Nanobody design against a Gracilibacillus DUF4440 domain-containing protein

The target is a DUF4440 domain-containing protein from Gracilibacillus, possibly a single domain of it: MNENVKAHLQQLEESHLQSEVKSSSKKLAQILANDFQEIGSSGILINKAMCLEGGVDLDEMSLHNYQVEQLAPDVVLATYYVMNHSKERNTLRSSIWKYIDGRWQLSFHQGTITNLSLEEIKKSLVRPIRNVATSEITEIKASR

The starting nanobody, numbered sequentially rather than by an antibody scheme: EVQLVESGGGLVQAGGSLRLSCVASGIDISKVNMAWYRQPPGNERDWVATIFLELIRYADSVKGRFTVSRDNAKNTLYLQMNSLEPEDTATYYCWDQLGDIWGQGTLVTVSS

All structures and outcomes here are computed predictions, judged at the binding interface, and none has been measured.

The first mutant is F52L, in the nanobody's CDR2, where the phenylalanine rests against target residues V5, H8, Y99 and W104. It scores below the starting design, which remains the current lead. The leucine variant has no reliable binding pose. Leucine is still hydrophobic, but it probably lacks the reach and flat face needed to bridge the target's helix and strand residues.

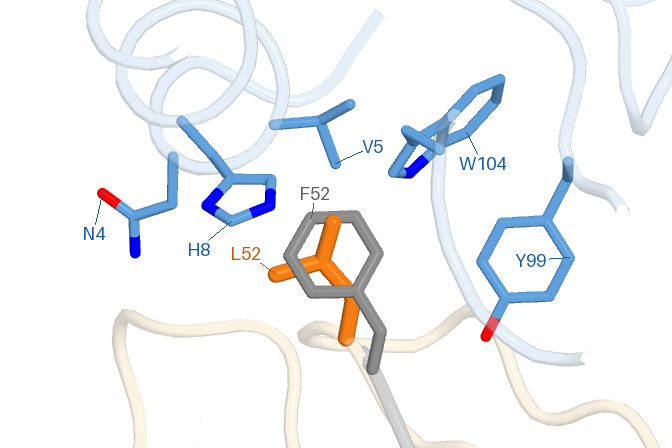
F52L beside target N4, V5, H8, Y99 and W104, with the old side chain in gray, the new one in orange and target residues in blue. Each close-up shows one of several predicted models, with close polar atoms joined by dashes; the description keeps to bonds found in a majority of the models.

K31R/I51L/L98Y alters all three CDRs. In the nanobody, K31 grazes target N4 and H8, I51 only brushes target Y99, and L98 lies against target Q11 and L12. The mutant is expected to be a weaker binder than the current lead, and it cannot be placed with confidence. A bulky tyrosine may fit poorly against the target helix, but its effect cannot be separated from the other two mutations.

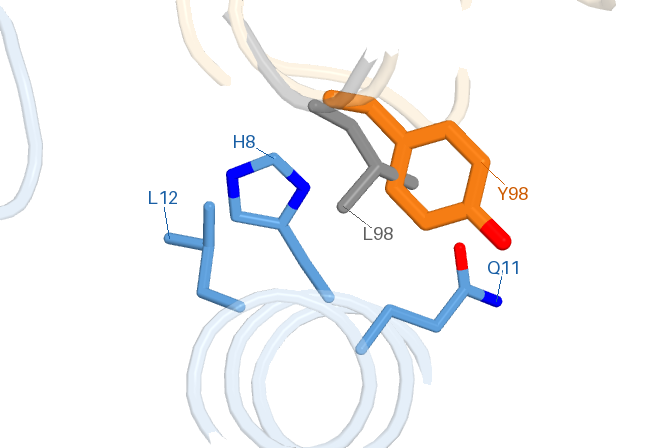
L98Y overlaid on the earlier design's pose, near target H8, Q11 and L12.

T50M replaces a CDR2 threonine that sits against target G102 and hydrogen bonds to its backbone. This scores below the current lead, with no dependable pose. Methionine has no hydroxyl to make that bond, and its longer side chain may crowd the close approach that a glycine allows.

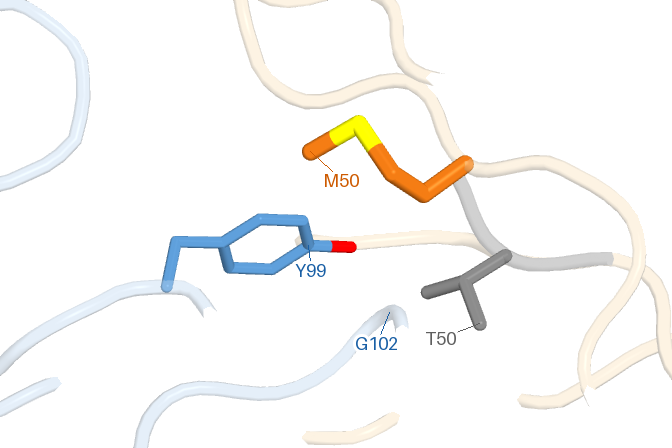
T50M with target Y99 and G102.

L55R puts a positive charge in CDR2, where leucine touches target Y99. The prediction is a weaker binder whose placement is uncertain. Target D74 is nearby, but an acidic neighbor is apparently not enough to make arginine useful here. It might interfere with the nanobody's own R57, though no contacts establish this.

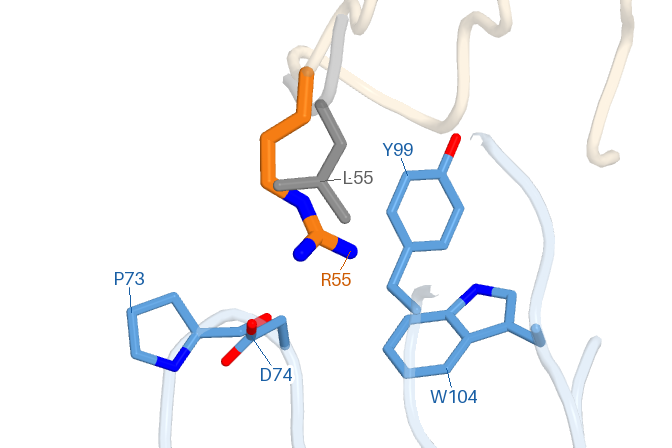
L55R superimposed on the earlier design's pose, with target P73, D74, Y99 and W104.

F52L/L98V shrinks two nanobody side chains, the ring against target V5, H8, Y99 and W104 and the CDR3 leucine against target Q11 and L12. The pair scores below the current lead, still the starting design, and yields no convincing complex. F52L alone has the same effect, so this says little about valine at 98.

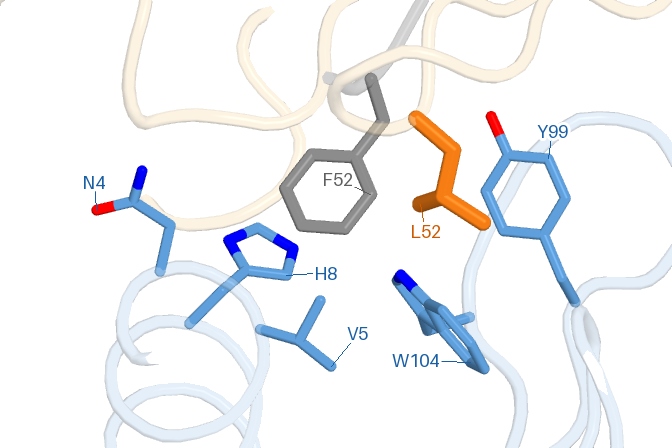
F52L laid onto the earlier design's pose, among target N4, V5, H8, Y99 and W104.

N33Y/L55D changes a CDR1 asparagine that touches target Y99 and hydrogen bonds to both Y99 and the G102 backbone, along with the CDR2 leucine that also touches Y99. Expected to be a stronger binder, this mutant becomes the current lead. The new Y33 packs against target H8, Y99 and W104 and hydrogen bonds to W104, while D55 makes no lasting contact. The nanobody's F52 gives up those same three target residues and picks up N4, as though the tyrosine had taken its place. Nanobody R57 gains a salt bridge to target D74, and framework Y37 gains a hydrogen bond to the target's D101 backbone. The added polar contacts may explain the gain, but neither mutation can be credited alone.

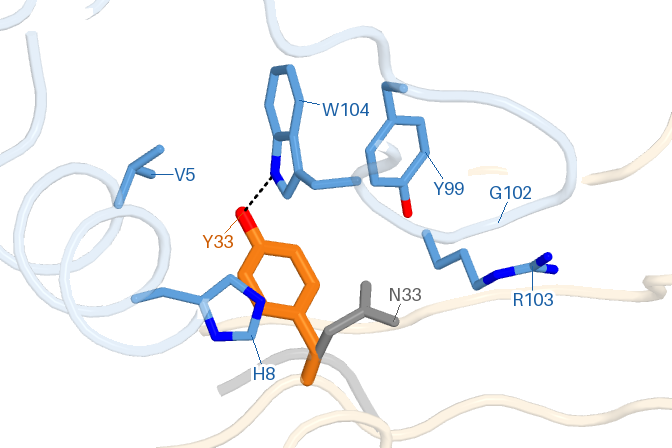
N33Y with target V5, H8, Y99, G102, R103 and W104.

V32T/Y33N/L98I comes next. V32 in CDR1 has no steady target contact, Y33 covers target H8, Y99 and W104, and L98 now lies along target H8, Q11 and L12, with a backbone hydrogen bond to target K27. The mutant scores above the current lead and replaces it, so V32T, L55D and L98I go forward. The restored N33 again hydrogen bonds to target Y99 and G102, and nanobody F52 returns to H8 and W104, leaving N4. I98 keeps the three helix contacts without the K27 bond, and T32 just grazes H8. The nanobody's Y37 bond is lost, and its D55 sits near the like-charged target D74. Recovering the original division of work between N33 and F52 while keeping the salt bridge may outweigh these costs.

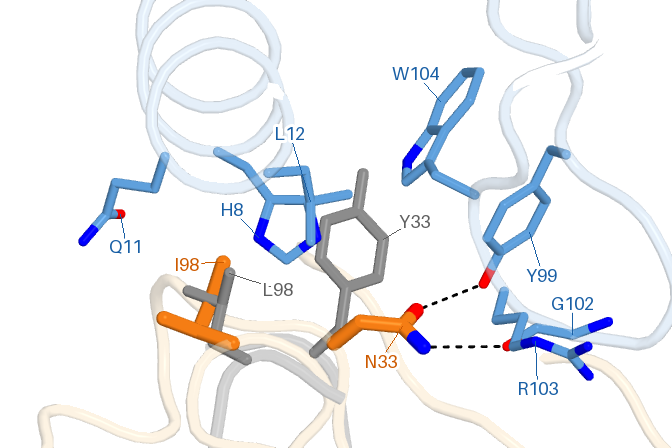
Y33N and L98I with target H8, Q11, L12, Y99, G102, R103 and W104.

I98L reverts only the CDR3 isoleucine that lies along target H8, Q11 and L12. It scores far below the current lead and has no trustworthy pose. The two side chains are isomers, so shape is the likely difference, with isoleucine branching closer to the backbone. Leucine does hold a pose in earlier designs, so the size of this penalty seems to depend on the surrounding sequence.

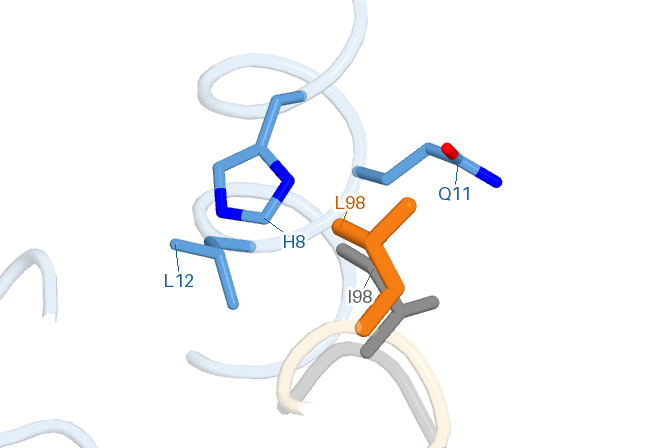
I98L next to target H8, Q11 and L12.

R57M replaces the CDR2 arginine that forms a salt bridge with target D74 and leans on target Y99. A much weaker binder is expected, and the complex is no longer confidently predicted. Methionine keeps a long, flexible side chain but has no charge, which suggests that the salt bridge matters. Removing the arginine may also leave nanobody D55 and target D74 without a positive charge to offset their repulsion.

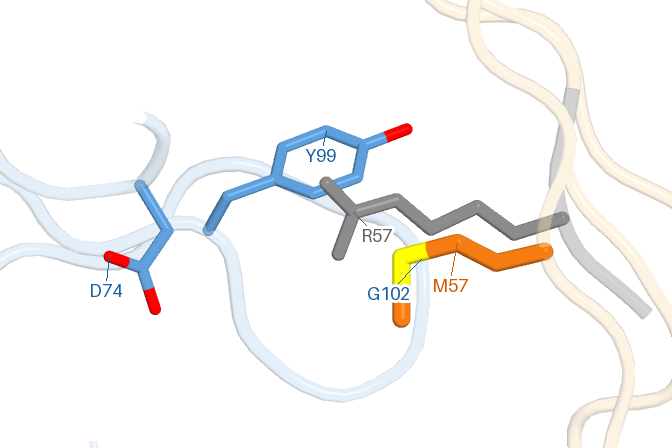
R57M with target D74, Y99 and G102.

M34I changes a CDR1 methionine that makes no steady contact with the target. The mutant scores far above the current lead, and the mutation is carried forward. I34 makes no steady contact either, and nanobody Q97 actually loses hydrogen bonds to target H8 and Q30, so the contacts do not explain the gain. This position usually points into the nanobody core, where isoleucine might steady the neighboring N33.

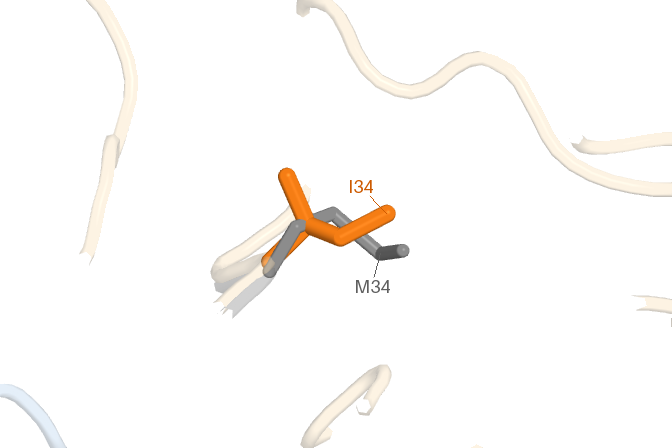
M34I, with no target residue close enough to be drawn.

N33Y is now tried alone, replacing the asparagine that hydrogen bonds to target Y99 and the G102 backbone. This time it scores far below the current lead, and no reliable pose emerges. The same tyrosine was part of an improvement when the nanobody had V32, M34 and L98, and F52 shifted its contacts in that design. The present sequence may accommodate that shift less readily, or the earlier gain may have come from L55D.

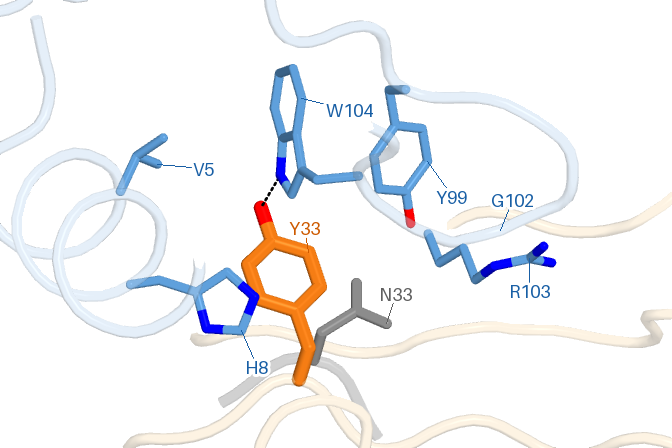
N33Y among target V5, H8, Y99, G102, R103 and W104.

F52L/L53W changes adjacent CDR2 residues, the phenylalanine on target V5, H8 and W104 and the leucine on target N4. The mutant is expected to be a far weaker binder, and its position on the target is unresolved. Adding a ring next door evidently does not make up for removing the one at 52. Since F52L is unfavorable alone in the starting design, the tryptophan's own effect remains unknown.

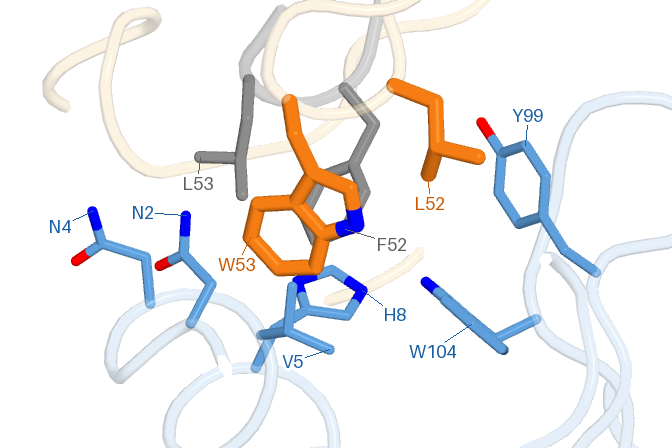
F52L and L53W overlaid on the earlier design's pose, with target N2, N4, V5, H8, Y99 and W104.

I98F puts an aromatic ring in place of the CDR3 isoleucine on target H8, Q11 and L12. It scores well below the current lead, although it keeps a pose. F98 still touches H8 and Q11 but misses L12, and nanobody F52 loses target W104. The ring probably fits less snugly against the helix and disturbs packing farther along the interface.

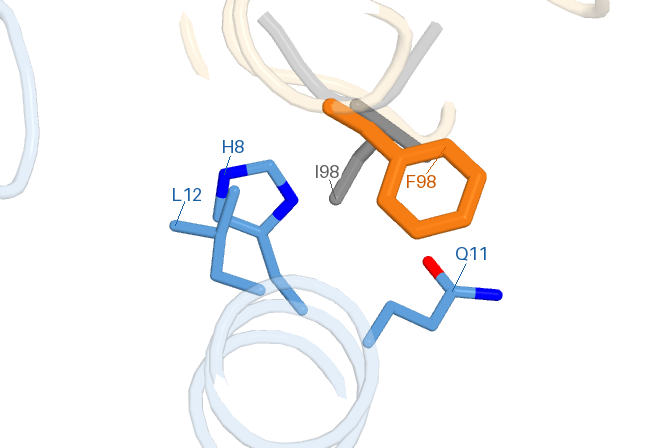
I98F against target H8, Q11 and L12.

T32V/I98L restores two starting residues, replacing the threonine that grazes target H8 and the isoleucine along target H8, Q11 and L12. The result scores below the current lead, by a smaller margin than I98L showed against the earlier lead. L98 retains all three contacts, V32 makes none that lasts, and nanobody Q97 regains a hydrogen bond to H8. These contacts do not account for the drop. Leucine can evidently occupy the site, but both comparisons are consistent with isoleucine fitting it better.

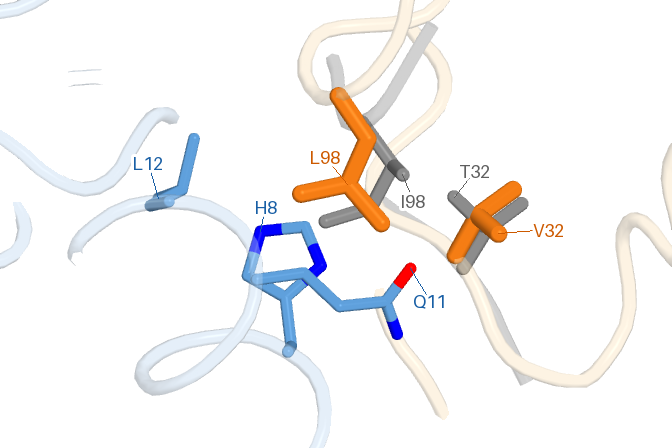
I98L and T32V, with target H8, Q11 and L12.

I98K introduces a charge where the CDR3 isoleucine meets target H8, Q11 and L12. It is expected to be a much weaker binder than the current lead, with no credible pose. None of those three residues is acidic, so lysine would probably give up compact hydrophobic packing without finding a partner for its charge.

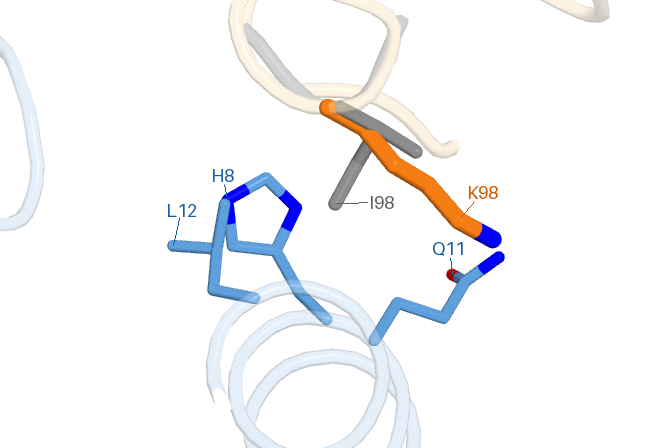
I98K laid onto the earlier design's pose, near target H8, Q11 and L12.

The best design overall is V32T/M34I/L55D/L98I relative to the start. It scores far above the starting nanobody and has a confidently predicted interface. Its sequence is: EVQLVESGGGLVQAGGSLRLSCVASGIDISKTNIAWYRQPPGNERDWVATIFLEDIRYADSVKGRFTVSRDNAKNTLYLQMNSLEPEDTATYYCWDQIGDIWGQGTLVTVSS

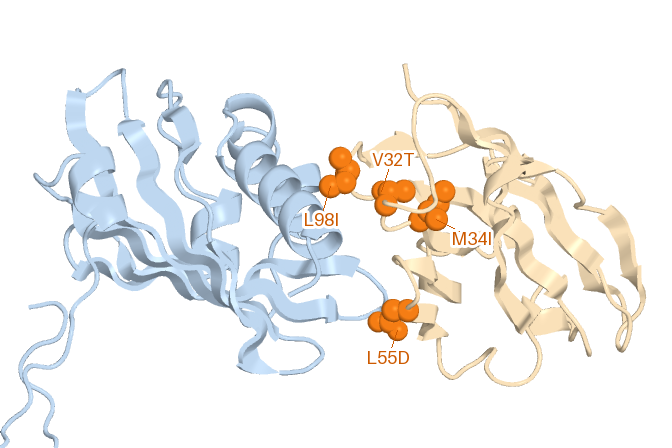
The whole final complex, with the target in pale blue, the nanobody in pale orange and side chains that differ from the start as orange spheres.

For this target, the predictions favor hydrophobic side chains of the right shape along the helix that runs through its N4, V5, H8, Q11 and L12. The nanobody does best with phenylalanine at 52, bridging target V5, H8 and W104, and isoleucine at 98, covering H8, Q11 and L12. Around target Y99 and G102, they favor small hydrogen-bonding residues, N33 and T50, with a positive R57 reaching target D74. Isoleucine at 34 helps without steady contact with the target, while the separate value of T32 and D55 is unresolved.

Nanobody W47 on target D101 and G102, L53 on N4, W95 on Q30 and R103, and Q97 on L12, R103 and the W104 backbone complete the modelled interface, though none was mutated alone. The predictions argue against leucine at 52, methionine at 50, arginine at 55, an uncharged residue at 57, and a ring, lysine or return to leucine at 98. In the final sequence, they also disfavor tyrosine at 33.